User: The site on this bacterial UPF0033 domain-containing protein mixes exposed hydrophobic side chains with charges of both signs, mostly along a helix. How can a 94-residue minibinder cover the greasy parts while leaving the charges solvated or paired?

Target: MDLRGEECPYTFLKARLALEPLPPGARLRVVVDNDTSARDVPRSLAGAGHRVLAIEPGEAGVHVIVVERGGP

Starting binder: SLKRRAERRKFIRLATEFAKIYFEMEGKQRENLVRALRKILREILGESKEWKKKLDKFVKKVEKKAKKSREEAEREVEKDIEDFADELADIALR

Here is the predicted structure of the unmutated complex.
């Protein structure tokens, strides 16, 4: 899921929406290009009961958030 | 129809996630969240006055419920979510 060029809260609303139909344990990669989203997206996803597995640095301010769909 | 049920389910998910986040935040962050939902609906439904009017009505109901306890708000907004999702599904299939 590529959210480069987007700002919170649009970023974490879209990420949460994309996770909801997935089975528990499924993984989603969320690409953001700003520090605010790199902080707030993981926080929002964890608050929704999902497991943030990693926040991988990319080039040019890009962050790749790896998240696992939580339980039901 | 199966198409309408699928559209309705999609909009229920969207409205539910919006409401959960709305209750987690306050003030200007809520305005930004409403703007984000409007952007998503524009992407799905295109520009029109009809869904924008339904959105404004739904947001007012969510705002009113947000004055209650979190548990009460979440329970009481379920009907509003369903009604909004039904209206959006009807618009989507026209």
């Amino acid at each position: 899921m590529d959210l480069r060029g987007e700002e919170c809260p649009y970023t974490f609303l879209k990420a949460r929406l994309a996770l909801e139909p997935l089975p528990p344990g499924a993984r989603l990669r969320v690409v953001v290009d700003n520090d605010t989203s790199a902080r707030d997206v993981p926080r929002s996803l964890a608050g929704a009961g999902h497991r943030v597995l990693a926040i991988e640095p990319g080039e040019a301010g890009v962050h790749v958030i790896v998240v696992e769909r939580g339980g039901p | 129809s199966l198409k309408r049920r699928a559209e309705r389910r999609k909009f229920i998910r969207l409205a539910t996630e919006f409401a959960k986040i709305y209750f987690e935040m306050e003030g200007k962050q809520r305005e930004n969240l409403v703007r984000a939902l409007r952007k998503i609906l524009r992407e799905i439904l295109g520009e029109s006055k009809e869904w924008k009017k339904k959105l404004d009505k739904f947001v007012k109901k969510v705002e009113k419920k947000a004055k209650k306890s979190r548990e009460e708000a979440e329970r009481e907004v379920e009907k509003d979510i369903e009604d909004f999702a039904d209206e959006l599904a009807d618009i989507a299939l026209r």

Advisor: Its first two helices face the site, offering nonpolar side chains for packing and charged ones for salt bridges. Every structure and binding outcome discussed here is computed, not measured.

User: Take the binder swaps F to R at position 18, I to F at 21 and L to V at 33. F18 grazes target L13, I21 packs on target F12, L13 and R16, and L33 meets target P9.

Advisor: Predicted binding is greatly reduced, and no reliable pose emerges. Adding charge and reshaping the side chains may spoil the hydrophobic fit, though the swaps cannot be judged separately.

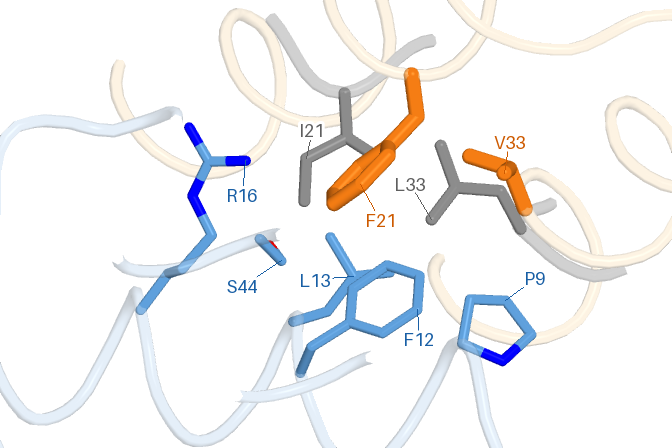
I to F at 21 and L to V at 33 near target P9, F12, L13 and R16, with old side chains gray, new ones orange and target residues blue. Here and below, any dashes link polar atoms that lie close in one sampled model; the text follows the consensus of the predictions, so the two can differ.

User: What about R to V at position 13, K to E at 20 and I to V at 40? On the target, R13 touches P21, K20 brushes R16, and I40 covers Y10, L13 and K14.

Advisor: This candidate ranks worse than the parent sequence. V13 meets target E20, the new glutamate finds no steady partner, and V40 keeps target Y10 and K14 but loses L13. Binder I21 also leaves target R16. Shorter side chains probably cover the site less fully.

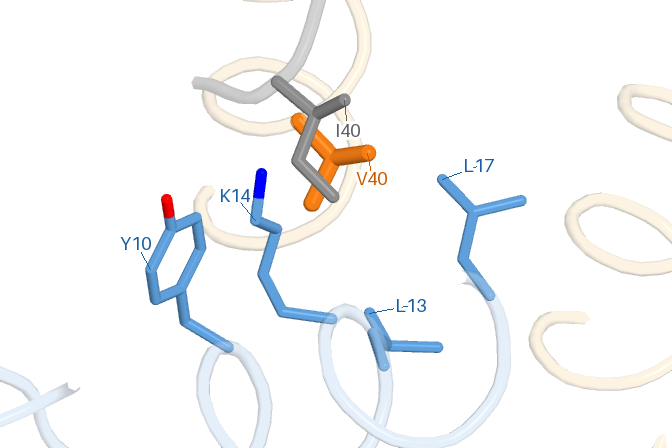
I to V at 40 beside target Y10, L13, K14 and L17.

User: Suppose we make R to K at position 13, E to A at 17 and I to L at 21, all at contact positions. E17 forms a salt bridge with target R16, but also lies against the like-charged target E20.

Advisor: The predicted effect is negative, with the binder's placement uncertain. Alanine removes the attraction along with the repulsion, which may be a poor trade, although the other swaps could also matter.

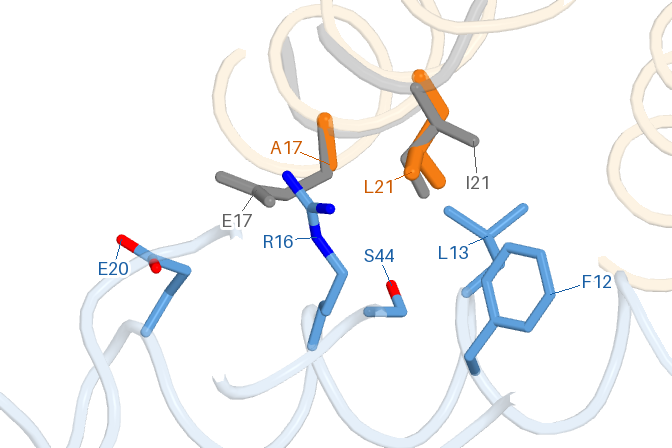
I to L at 21 and E to A at 17, overlaid on the parent pose near target F12, L13, R16 and E20.

User: How about I to Y at position 21, A to Y at 36 and E to D at 43? A36 sits against target P9 and Y10. E43 packs on and hydrogen-bonds to that Y10, and pairs with target K14.

Advisor: It is far inferior by the score, and no arrangement is trustworthy. The tyrosines may crowd the interface, while aspartate has less reach than glutamate.

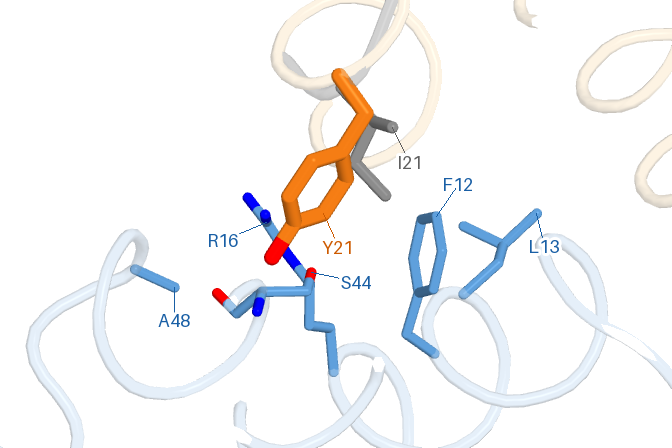
I to Y at 21, overlaid on the parent pose near target F12, L13 and R16.

User: Consider L to F at position 14, E to M at 24 and A to V at 36. L14 rests on target L17, and E24 forms a salt bridge with target R16.

Advisor: These swaps are expected to reduce affinity sharply, and the docking is unresolved. Methionine cannot pair with arginine, and valine, branched close to the backbone, may suit this helical position less than alanine.

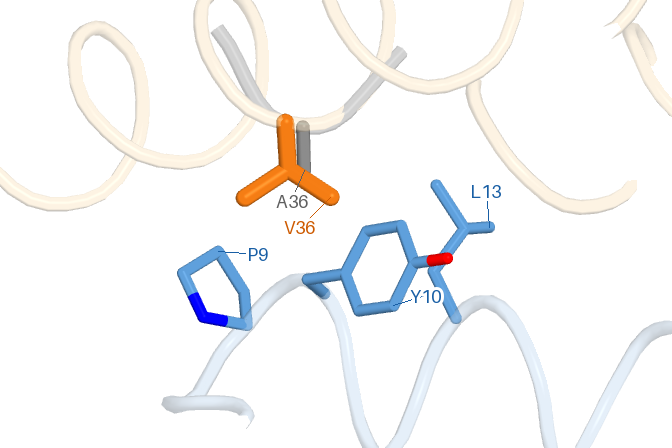
A to V at 36, overlaid on the parent pose near target P9, Y10 and L13.

User: And Q to E at position 29 with E to A at 78? Neither old residue steadily touches the target.

Advisor: Predicted binding is improved, so both swaps enter the parent sequence. The new residues make no steady target contact either, leaving the gain unexplained by the interface. Alanine might stabilize the binder's fourth helix, but that is conjecture.

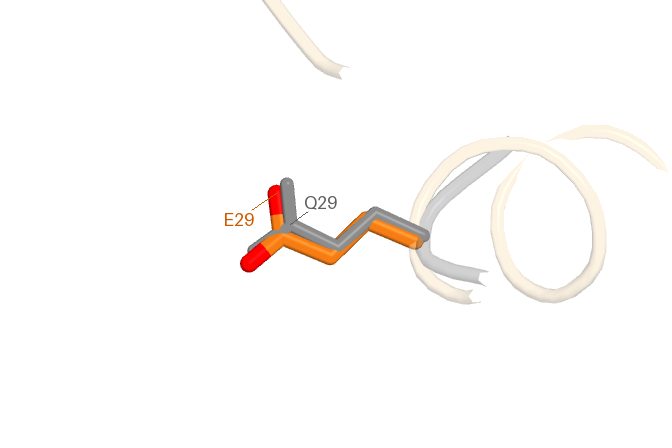
Q to E at 29, with no target residue close enough to draw.

User: What happens with L to E at position 33, K to S at 39 and E to L at 43? L33 meets target P9, K39 pairs with target E6 and leans on Y10, and E43 engages target Y10 and K14.

Advisor: The candidate ranks much worse and has no dependable pose. It puts charge at a hydrophobic contact while removing salt-bridge partners, and either could contribute.

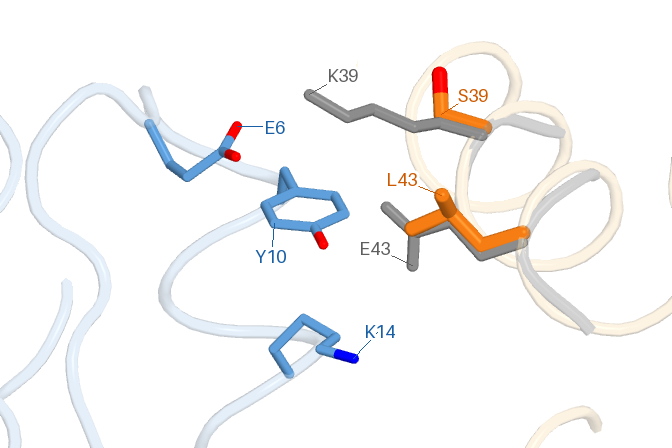
K to S at 39 and E to L at 43, overlaid on the parent pose near target E6, Y10 and K14.

User: Try I to V at position 21, E to S at 24 and I to L at 40. Both isoleucines touch target L13, and E24 pairs with target R16.

Advisor: The predicted effect is strongly negative, and the complex is poorly defined. Valine and leucine preserve hydrophobicity but alter shape, which may matter here. The missing charge at 24 is another possible cause.

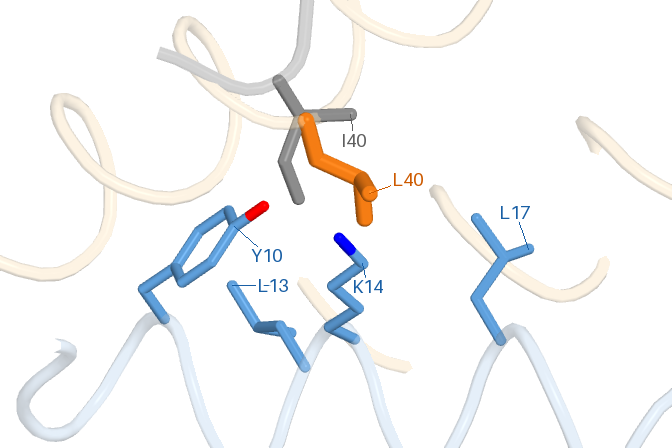
I to L at 40 beside target Y10, L13, K14 and L17.

User: What of L to K at position 14, E to N at 24 and E to K at 43? The old residues meet target L17, R16 and K14, respectively.

Advisor: Predicted binding is heavily reduced, without a credible docking. The swaps make the binder more positive opposite target R16 and K14, so repulsion is plausible.

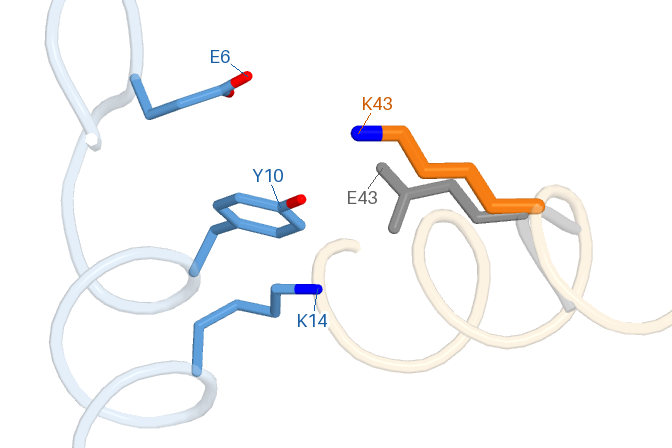
E to K at 43, overlaid on the parent pose near target E6, Y10 and K14.

User: Take I to N at position 21, M to R at 25 and A to Y at 36. I21 and A36 pack against the target helix, while M25, in a loop, skims target F12.

Advisor: This ranks far below the parent sequence, and its position on the target is unclear. Polar groups may cover the hydrophobic patch poorly, and tyrosine may again be too bulky at 36.

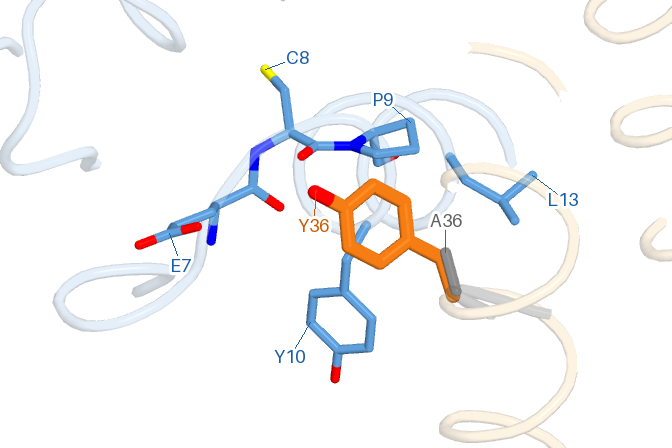
A to Y at 36, overlaid on the parent pose near target P9, Y10 and L13.

User: How do K to E at position 20, K to R at 39 and E to V at 43 fare? K20 is near target R16, while K39 and E43 both touch target Y10 and pair with target E6 and K14, respectively.

Advisor: They are expected to reduce affinity greatly, and no pose is convincing. Arginine keeps the charge at 39, but valine cannot replace glutamate's polar bonds. That suggests a role for E43 without isolating it.

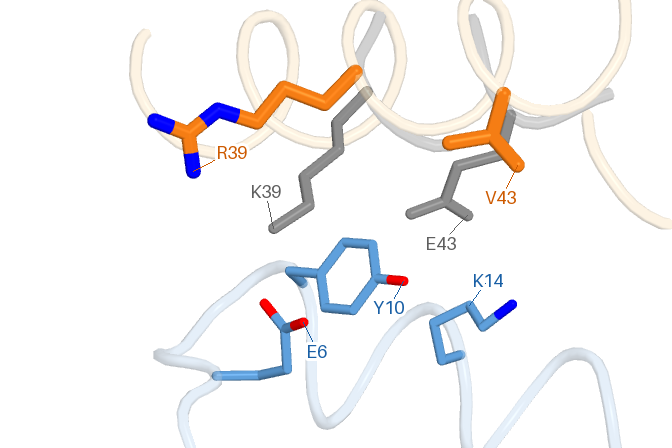
K to R at 39 and E to V at 43, overlaid on the parent pose near target E6, Y10 and K14.

User: Consider L to R at position 14, I to T at 21 and E to M at 24. L14 covers target L17, and I21 and E24 both contact target R16.

Advisor: By the score this is markedly inferior, with no settled binding geometry. Less hydrophobic cover and a missing acidic partner for target R16 could both be responsible.

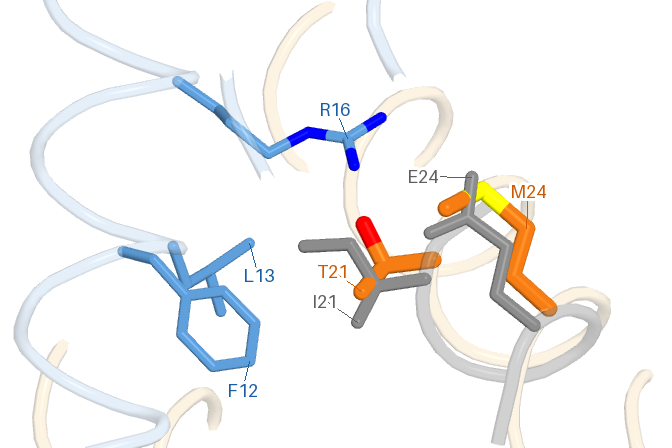
I to T at 21 and E to M at 24 beside target F12, L13 and R16.

User: What about A to L at position 15, F to Y at 23 and K to S at 39? Of these, only K39 steadily contacts the target, at E6 and Y10.

Advisor: The candidate ranks better and becomes the parent sequence. The pose shifts, and S39 hydrogen-bonds to target K14. Binder K10 reaches target P21, while binder R13 leaves that proline and hydrogen-bonds to the backbone of target E20, near the like-charged R69. Binder I21 loses target F12 and L13.

L15 and Y23 make no steady target contact. Serine may favor this new seating, but it also appeared in a much poorer candidate, so its companions matter.

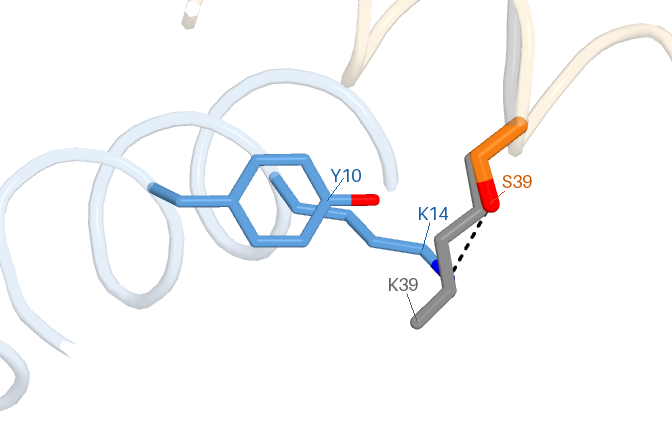
K to S at 39 near target Y10 and K14, with the old binder overlaid on the new pose.

User: Suppose we make K to L at position 68, A to F at 73 and A to E at 78. None has a steady target contact.

Advisor: The predicted effect is large and negative. The new residues also stay off the target, while binder N32 loses target P9 and binder K20 moves away from target R16. These contacts hardly explain such a drop, so the binder's own fold may be disturbed.

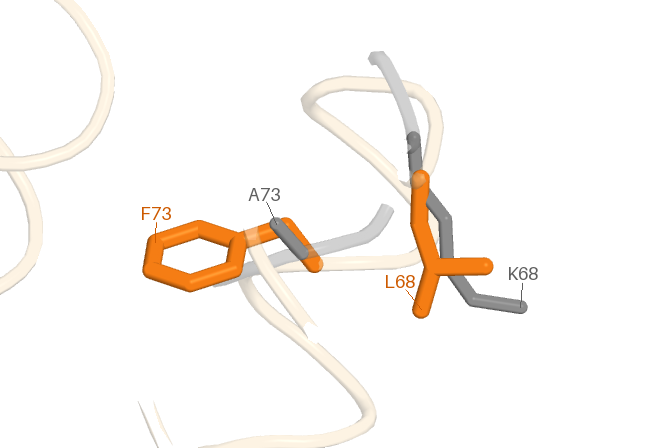
K to L at 68 and A to F at 73, with no target residue close enough to draw.

User: And R to K at position 13 with I to Q at 21? R13 now packs on target E20 and bonds to its backbone, and I21 rests on target R16.

Advisor: It ranks far worse. K13 loses the hydrogen bond and packing yet stays near target R69, apparently keeping the repulsion without the compensation. Q21 still touches target R16, though it is more polar, and binder N32 loses target P9. Either swap could contribute.

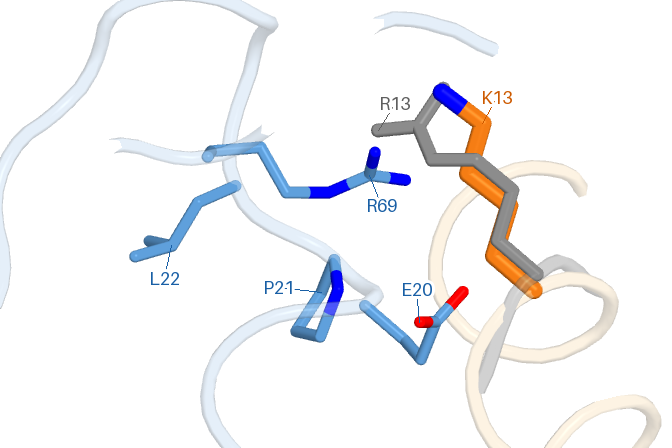
R to K at 13 beside target E20, P21, L22 and R69.

User: How about M to L at position 25, N to L at 32 and E to D at 47? M25 now contacts target L13, N32 touches target P9, and E47 has no steady target partner.

Advisor: These swaps are expected to enhance affinity, and all are kept. L25 retains target L13, L32 covers target Y10 as well as P9, and D47 stays off the target. Binder F18 gains target L17, and binder E29 gains target P9. Broader nonpolar packing is a likely reason, though no swap is isolated.

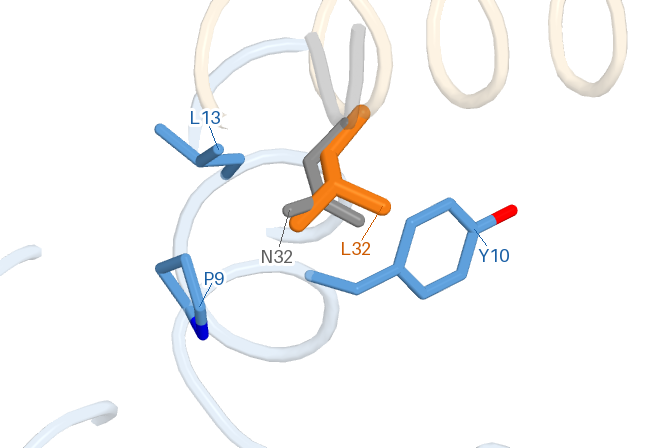
N to L at 32 beside target P9, Y10 and L13.

User: Which design is best overall, and what does this target want?

Advisor: That candidate is best, ranking far above the start with a confidently predicted interface. It carries E29, A78, L15, Y23, S39, L25, L32 and D47.

Final binder: SLKRRAERRKFIRLLTEFAKIYYELEGKERELLVRALRSILREILGDSKEWKKKLDKFVKKVEKKAKKSREEAEREVAKDIEDFADELADIALR

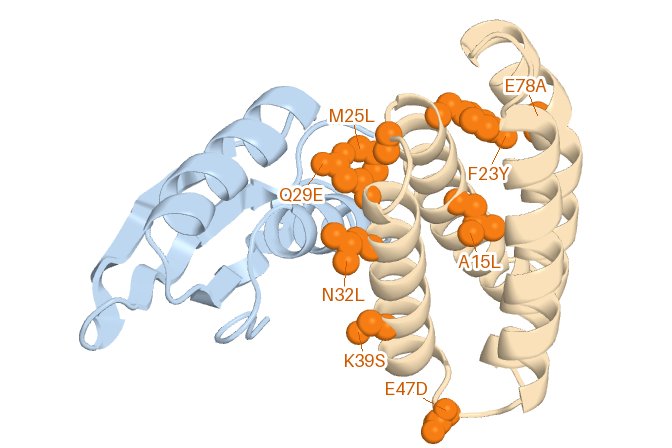
The final complex, with the target pale blue, the binder pale orange and side chains that differ from the start as orange spheres.

The predictions favor nonpolar cover along the target helix. Binder L32 lies on target P9 and Y10, binder L25 and L33 on target L13, and binder L14, F18, L33 and I40 on target L17. A small A36 fits against target Y10 and K14, and I21 packs on target R16.

Around that core, they favor polar partners with suitable reach: binder E17 for target R16, binder E43 and S39 for target K14, binder R35 for target E6, and binder R13 for the backbone of target E20.

They argue against bulk at binder position 36, charge at 14 or 33, replacing I21 or I40, and removing the glutamates at 17, 24 or 43, although E24 has no steady target contact in the final pose. Because the swaps come in groups, these are tendencies, and the predictions also call for care with positions far from the interface.